User: Here are the two sequences, each numbered sequentially along the chain shown. The target is the Ig-like V-type domain of human butyrophilin-like protein 9.
Target: EVEFPCHLWPQLDAQQMEIRWFRSQTFNVVHLYQEQQELPGRQMPAFRNRTKLVKDDIAYGSVVLQLHSIIPSDKGTYGCRF
Starting antibody Fv, heavy-chain then light-chain: VH: EVQLVESGGGLVQPKGSLKLSCAASGFTFHLATMNWVRQAPGKGLEWVARIEGRASGSVTYYADSVKDRFTISRDDSQSMLYLQMNNLKTEDTAMYYCVRFSKGYWGQGTSVTVSS VL: DIQMTQSPASLSASVGETVTITCRASGNIYNQVAWFQQKQGKSPQLLVYNANKLADGVPSRFSGSGSGTQYSLKINSLQPEDFGSYYCQHHLNYFYTFGGGTKLEIK
Where does the antibody sit?

Reply: In the modelled complex, the heavy-chain covers the target's Glu3, Pro5 and His7, the valines Val54 and Val64, and the acidic pair Asp56 and Asp57. The light-chain covers the loop from Trp9 to Asp13, plus Ala59. Both chains reach Tyr60. These structures and binding effects are all computed estimates, and only experiments could confirm them. The starting antibody is our first template; a mutant replaces it only if its predicted binding is better.

User: Is the light-chain p.Tyr30Ser/p.Tyr49Glu variant a weaker or stronger partner for the target? Residue 30 is in CDR-L1 and 49 in the framework.

Reply: Much weaker, it appears from the predictions, so the template stays. Tyr49 lies against the target's Ala59, while Tyr30 only grazes Leu12. In the mutant, neither new residue has a position the model can vouch for. A charged Glu49 probably suits nonpolar Ala59 poorly, but the two mutations can't be separated here.

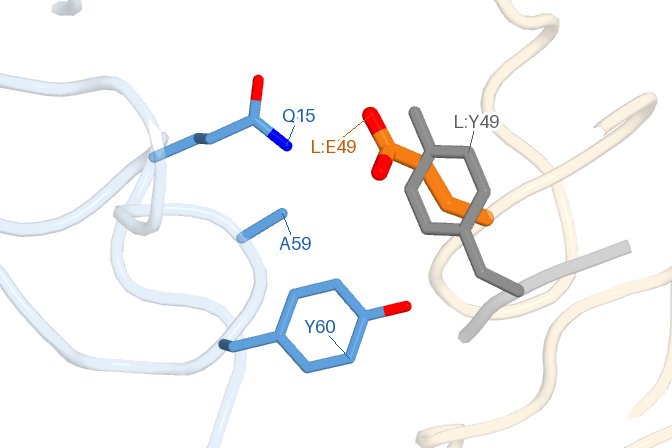
Light-chain p.Tyr49Glu near the target's Gln15, Ala59 and Tyr60, with the old side chain in gray, the new one in orange and target residues in blue. Dashes in these pictures mark polar contacts in a single prediction; the description keeps to bonds found in a majority of the models.

User: Would you kindly tell me whether the heavy-chain p.Lys103Glu variant, in CDR-H3, is a gain or a loss for binding, in your view?

Reply: Seemingly a large loss, as predicted; the template is unchanged. Lys103 packs against the target's Asp56, with Asp57 next door. Glu103 yields no reliable placement. The likely reason is charge: a positive side chain suits this acidic corner, and a negative one would be repelled.

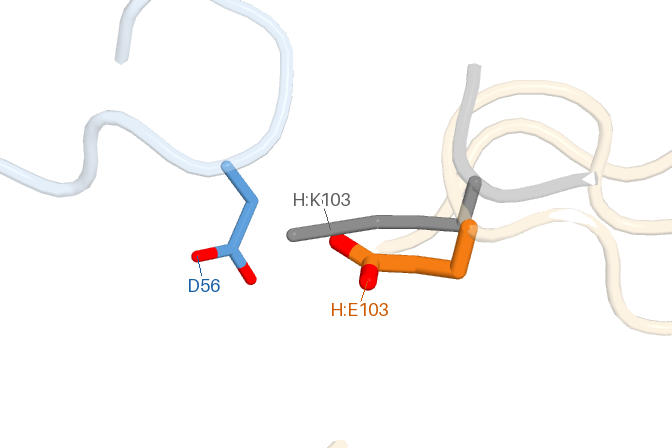
Heavy-chain p.Lys103Glu by the target's Asp56, with the mutant laid onto the earlier pose.

User: Before I put light-chain p.Gln32Thr on the order sheet, tell me: does this CDR-L1 mutation hurt binding to the target?

Reply: No, it's predicted to help, and Thr32 joins the template. Gln32 packs on the target's Gln11 and Leu12; the shorter Thr32 keeps only Leu12. Elsewhere, light-chain Lys53 gains a salt bridge with Asp13. That new pairing of opposite charges may explain the improvement better than anything Thr32 touches itself.

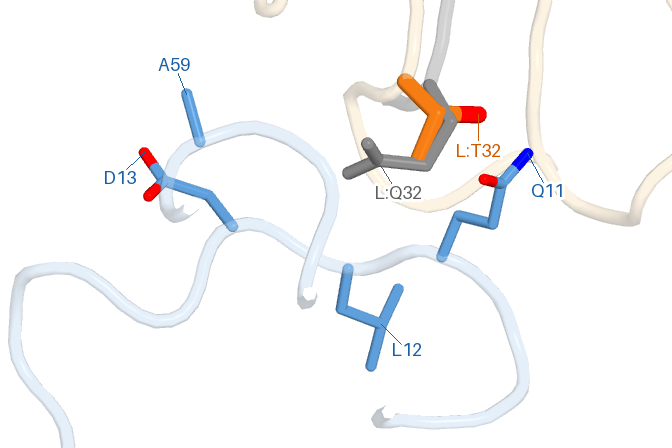
Light-chain p.Gln32Thr near the target's Gln11, Leu12, Asp13 and Ala59.

User: Does the light-chain p.His91Glu variant, in CDR-L3, outperform the running best at binding?

Reply: No, it's predicted to underperform badly, and the template stands. His91 packs on the target's Tyr60, and its backbone hydrogen-bonds to Gln11. With Glu91 the model finds no dependable pose. A plausible reason is that a negatively charged side chain is a poorer neighbor for Tyr60's ring than the aromatic histidine.

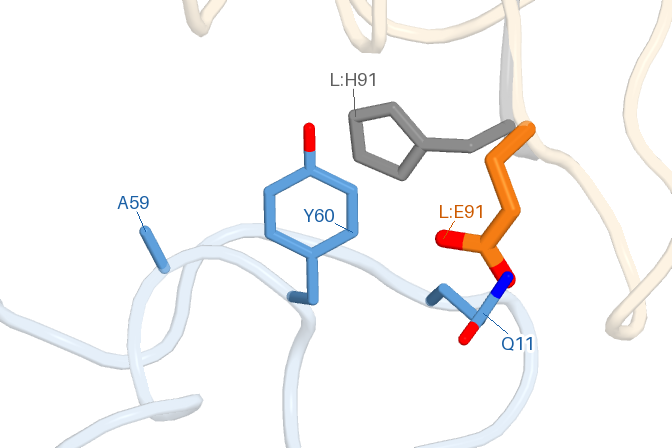
Light-chain p.His91Glu near the target's Gln11, Ala59 and Tyr60, with the mutant laid onto the earlier pose.

User: Back to framework position 49: is the light-chain p.Tyr49Leu variant a weaker or stronger partner for the target?

Reply: Stronger, it appears from the modelling, so Leu49 is carried forward. Tyr49 rests on the target's Ala59, whereas Leu49 packs on Tyr60, and heavy-chain Phe101 now packs there too. The inference is that this spot wants a nonpolar side chain but doesn't need an aromatic one.

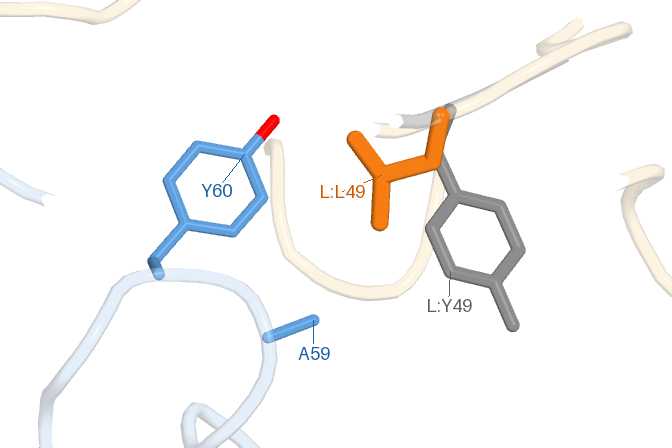
Light-chain p.Tyr49Leu near the target's Ala59 and Tyr60.

User: Would you say the light-chain p.Asn93Ile variant, in CDR-L3, is a gain or a loss for binding?

Reply: Seemingly a loss, by prediction, and the template keeps Asn93. The contacts don't show why. Both residues pack on the target's Trp9, and both hydrogen-bond to Gln11 through their backbone. Swapping a polar side chain for a greasy one may carry a cost that the contacts miss.

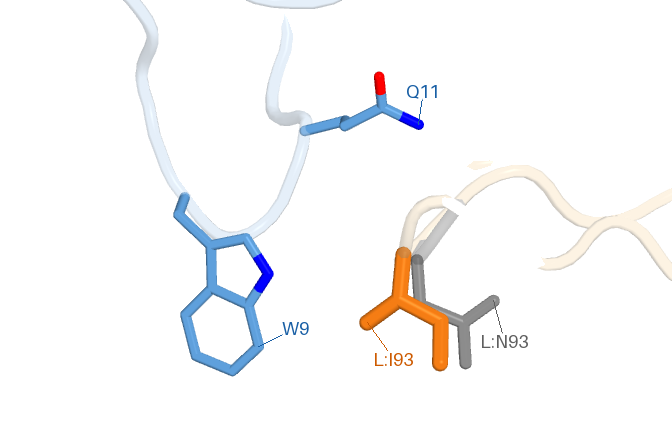
Light-chain p.Asn93Ile near the target's Trp9 and Gln11.

User: Before I order heavy-chain p.Ala55Tyr with light-chain p.Asn50Phe, both in CDR2 loops, tell me: does the pair hurt binding?

Reply: Yes, binding is predicted to suffer greatly, so neither is kept. Ala55 packs on the target's Pro5. Tyr55 touches more: it hydrogen-bonds to Glu3, packs on Glu3, Pro5 and Val64, and its backbone bonds to His7. Meanwhile Asn50's side-chain hydrogen bond to the backbone of Ala59 disappears, and Phe50 packs on Gln15 instead. The whole pose changes, perhaps because two bulky rings don't fit the old one. Which matters more is unknown.

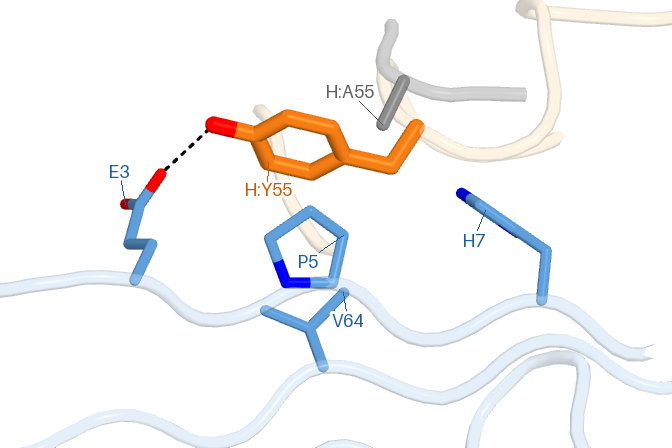
Heavy-chain p.Ala55Tyr near the target's Glu3, Pro5, His7 and Val64, with the old binder laid onto the new pose.

User: Does the light-chain p.Phe95His variant, in CDR-L3, outperform the template?

Reply: No, they're predicted to perform about alike, and the template keeps Phe95. Neither residue makes a lasting contact with the target, which fits the lack of effect.

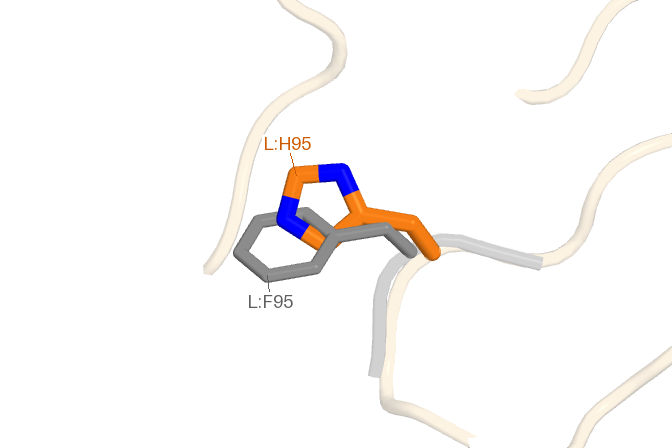
Light-chain p.Phe95His, with no target residue close enough to be drawn.

User: Is the heavy-chain p.Leu31Met variant, in CDR-H1, a weaker or stronger partner?

Reply: Weaker, it appears from the predictions, and Leu31 stays. Oddly, the contacts look no poorer. Leu31 packs on the target's Val54 and Val64; Met31 keeps both and adds Glu3, where heavy-chain Ala55 now packs as well. The contacts don't explain the drop, a reminder that more touching isn't always better.

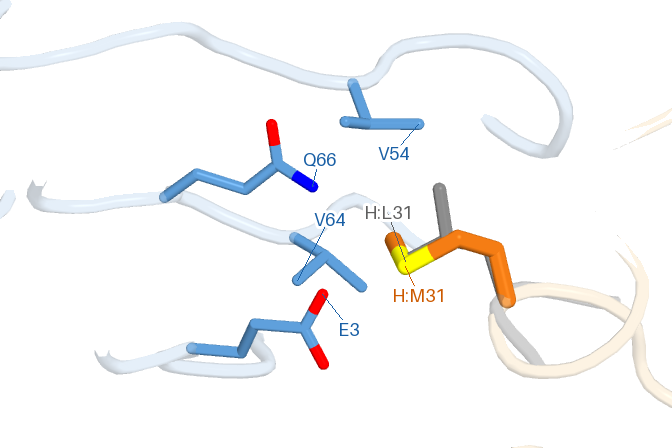
Heavy-chain p.Leu31Met near the target's Glu3, Val54, Val64 and Gln66.

User: And heavy-chain p.Ala55Asp together with light-chain p.Tyr94Lys, in CDR-H2 and CDR-L3: a gain or a loss, in your view?

Reply: Seemingly a large loss, as computed; the template is unchanged. Asp55 still packs on the target's Pro5 but sits near Glu3, a like charge. Tyr94 packs on Trp9 and Gln11, while Lys94 just skims Trp9. Heavy-chain Arg54 does gain a salt bridge with Glu3, yet heavy-chain Arg50 and light-chain His91 lose their hydrogen bonds to Gln11. Charge repulsion and lost aromatic packing are both plausible causes, and this pair can't rank them.

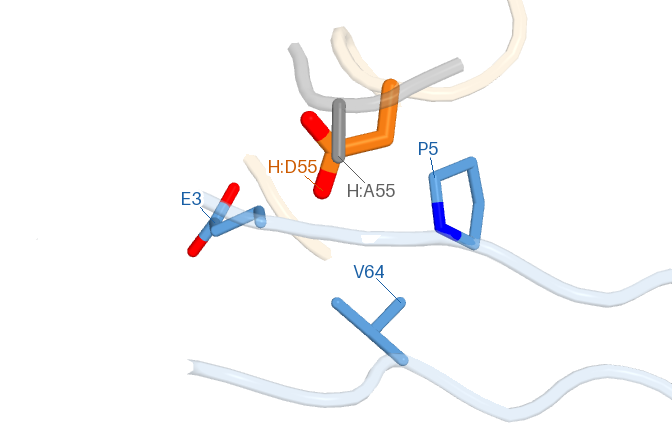
Heavy-chain p.Ala55Asp near the target's Glu3, Pro5 and Val64.

User: Before I put heavy-chain p.Thr33Ala on the order sheet, tell me: does this CDR-H1 mutation hurt binding?

Reply: Yes, binding is predicted to suffer, so Thr33 stays. Thr33 only brushes the target's Asp57, and Ala33 touches nothing lastingly. The changes are mostly elsewhere in the heavy-chain: Arg54 gains a salt bridge with Glu3, but Arg100 loses its salt bridge with Asp57 and Arg50 its hydrogen bond to Gln11. The lost polar contacts may outweigh the gain.

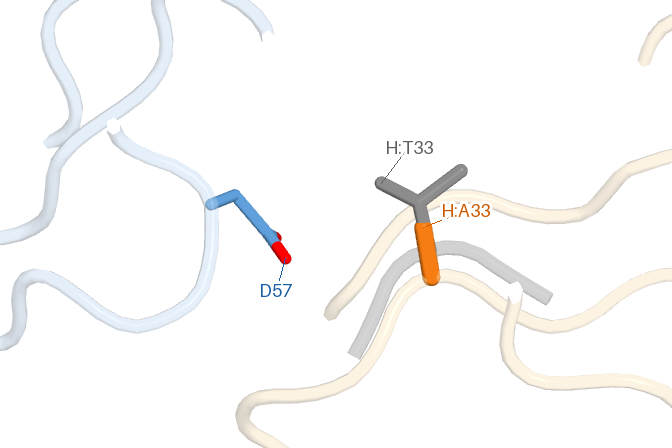
Heavy-chain p.Thr33Ala near the target's Asp57.

User: Does the heavy-chain p.Leu31Val variant outperform the running best?

Reply: No, it's predicted to underperform, and Leu31 is retained. The shorter Val31 still packs on the target's Val54 but no longer reaches Val64. Arg54 gains a salt bridge with Glu3, without rescuing the mutant. Lost nonpolar contact is the likely reason.

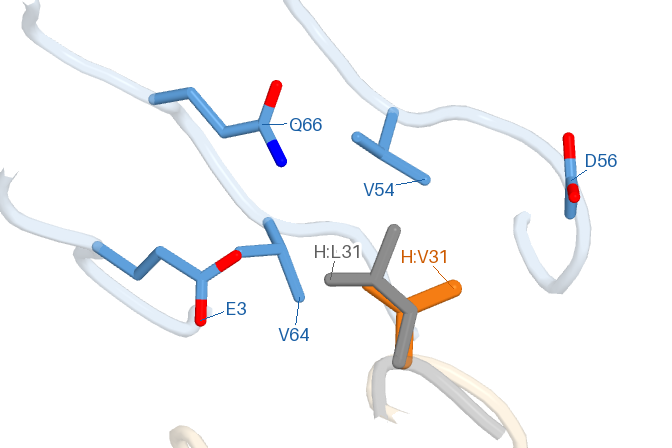
Heavy-chain p.Leu31Val near the target's Glu3, Val54, Asp56, Val64 and Gln66.

User: Now heavy-chain p.Thr33Ala again, this time with light-chain p.Val33Leu in CDR-L1. Is the double mutant a weaker or stronger partner?

Reply: Stronger, it appears from the predictions, and both mutations enter the template. Neither new residue has a steady contact with the target, so the effect must be indirect. Heavy-chain Arg54 gains its salt bridge with Glu3, and light-chain Tyr30 now packs on Trp9, though Arg50's hydrogen bond to Gln11 is lost. Ala33 alone was predicted to be worse on this same template, so the gain depends on having Leu33 present. Leu33 alone is untested.

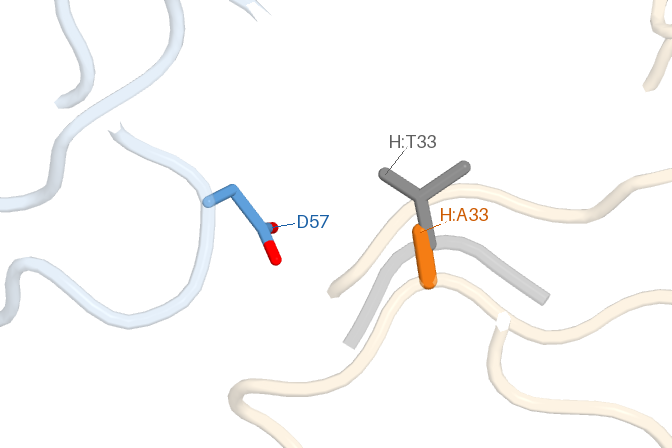
Heavy-chain p.Thr33Ala, from the double mutant, near the target's Asp57.

User: Is the light-chain p.Lys53Tyr variant, in CDR-L2, a gain or a loss for binding?

Reply: Seemingly a large loss, by prediction, so Lys53 stays. Lys53 forms a salt bridge with the target's Asp13; Tyr53 has no steady contact at all. Light-chain Tyr30 also comes away from Trp9 and Pro10. Some hydrogen bonds appear elsewhere, but they don't seem to make up for the lost charge pairing.

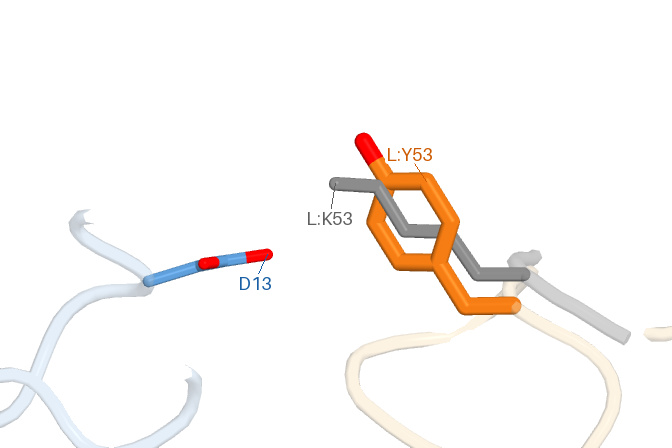
Light-chain p.Lys53Tyr near the target's Asp13, with the old binder laid onto the new pose.

User: Before I order heavy-chain p.Ser56Lys/p.Ser102Leu, in CDR-H2 and CDR-H3, tell me: does it hurt binding?

Reply: Yes, binding is predicted to suffer severely, and both serines remain. Ser56 hydrogen-bonds to the target's His7. Ser102 hydrogen-bonds to Asp57 and packs on Asp57 and Tyr60. The double mutant has no trustworthy pose. Leu102 can't replace the hydrogen bond to Asp57, which may contribute, but Lys56's share is unknown.

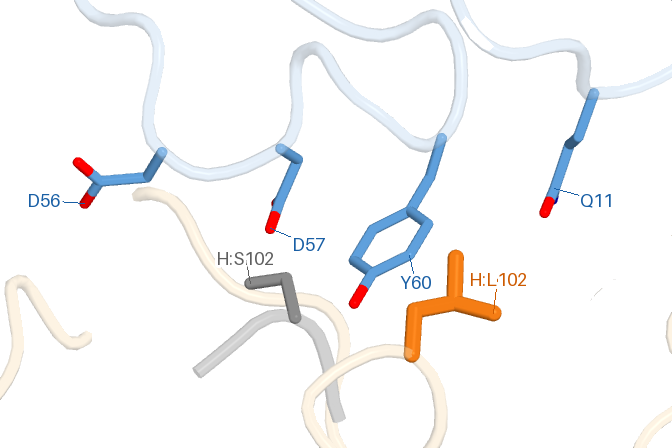
Heavy-chain p.Ser102Leu near the target's Gln11, Asp56, Asp57 and Tyr60.

User: Does heavy-chain p.His30Ser with light-chain p.Asn93Thr, in CDR-H1 and CDR-L3, outperform the template?

Reply: No, it's predicted to underperform by a wide margin, so the template holds. His30 hydrogen-bonds to the target's Glu3, and the smaller Ser30 makes no steady contact. Asn93 hydrogen-bonds to Trp9; Thr93 merely packs there, keeping the backbone hydrogen bond to Gln11. Losing both polar contacts is a reasonable explanation, with the blame undivided.

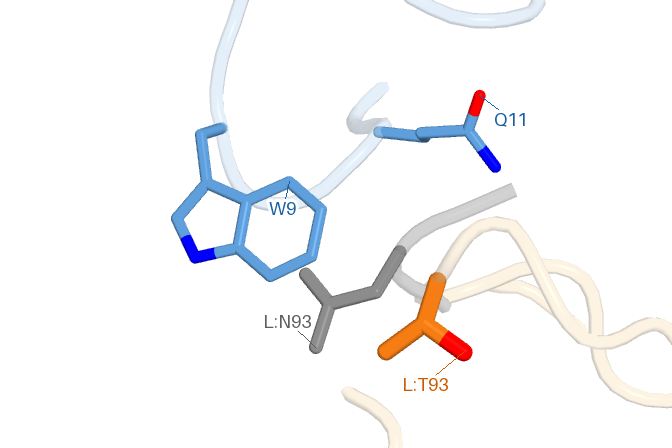
Light-chain p.Asn93Thr near the target's Trp9 and Gln11.

User: Is the light-chain p.Thr32Glu/p.Leu49Ile variant a weaker or stronger partner?

Reply: Much weaker, it appears from the modelling; the template is unchanged. Thr32 packs on the target's Pro10, Gln11 and Leu12, and Leu49 on Ala59 and Tyr60. The mutant gives no convincing pose. Glu32 brings a negative charge to a largely nonpolar patch near Asp13, so it's the likelier culprit, though Ile49 isn't cleared.

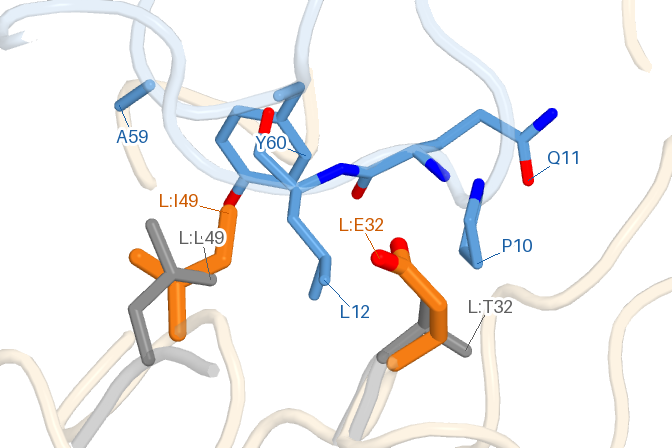
Light-chain p.Thr32Glu/p.Leu49Ile near the target's Pro10, Gln11, Leu12, Ala59 and Tyr60, with the mutant laid onto the earlier pose.

User: And heavy-chain p.Leu31Gln: a gain or a loss, in your view?

Reply: Seemingly a large loss, as predicted, and Leu31 stays. Gln31 still packs on the target's Val54, but heavy-chain His30 and Arg54 both lose their bonds to Glu3, and light-chain Tyr30 leaves Trp9. A polar side chain is probably a poor match for the valine.

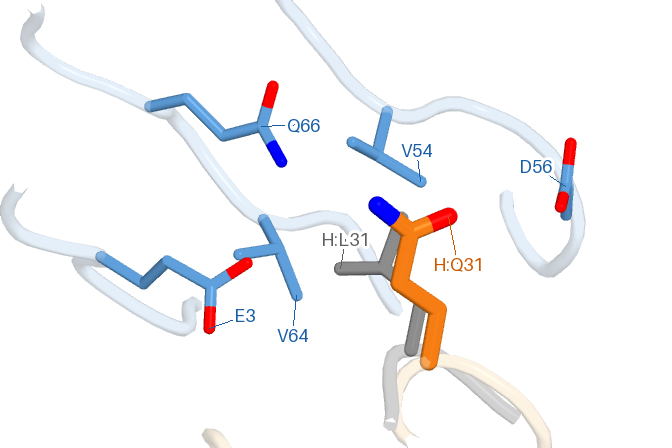
Heavy-chain p.Leu31Gln near the target's Glu3, Val54, Asp56, Val64 and Gln66.

User: So which design comes out on top?

Reply: The template as it now stands: heavy-chain p.Thr33Ala with light-chain p.Gln32Thr/p.Val33Leu/p.Tyr49Leu. Its predicted binding is far better than the starting antibody's, and its modelled interface is confident.
Final antibody, heavy-chain then light-chain: VH: EVQLVESGGGLVQPKGSLKLSCAASGFTFHLAAMNWVRQAPGKGLEWVARIEGRASGSVTYYADSVKDRFTISRDDSQSMLYLQMNNLKTEDTAMYYCVRFSKGYWGQGTSVTVSS VL: DIQMTQSPASLSASVGETVTITCRASGNIYNTLAWFQQKQGKSPQLLVLNANKLADGVPSRFSGSGSGTQYSLKINSLQPEDFGSYYCQHHLNYFYTFGGGTKLEIK

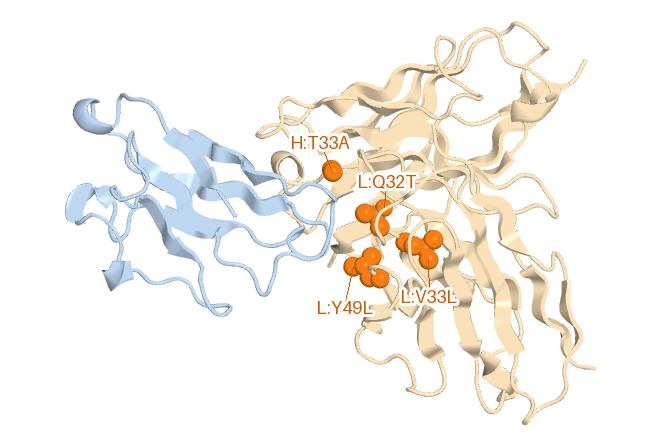
The whole final complex, with the target in pale blue, the binder in pale orange and the side chains that differ from the start as orange spheres.

User: What does this target want from a binder?

Reply: The predictions favor matching charge first. Against the target's Asp56 and Asp57, keep heavy-chain Arg100 and a positive residue at 103; glutamate there is predicted to be very costly. Light-chain Lys53 should stay to pair with Asp13. At Glu3, heavy-chain Arg54 and His30 are the partners to keep, though His30 was only tested alongside another mutation, and neither arginine was varied.

Next comes nonpolar fit. Heavy-chain position 31, facing Val54, favors leucine: methionine and valine are predicted to be worse, and glutamine much worse. Light-chain position 49, by Ala59 and Tyr60, favors leucine over tyrosine. Glutamate and isoleucine fared badly there, but only in double mutants. At light-chain 32, threonine is favored over glutamine, with glutamate doubtful for the same reason.

In CDR-L3, keep His91 against Tyr60 and Asn93 beside Trp9; isoleucine at 93 is predicted to be worse even with its contacts intact. Tyr94, heavy-chain Ala55 and the serines at heavy-chain 56 and 102 are also best left alone, though the evidence comes only from paired mutations.

Finally, look beyond direct contacts. Heavy-chain Ala33 is predicted to help only alongside light-chain Leu33, and neither holds the target itself. Avoid negative charge near the target's acidic residues, and don't count on a larger side chain with more contacts to improve the predicted binding.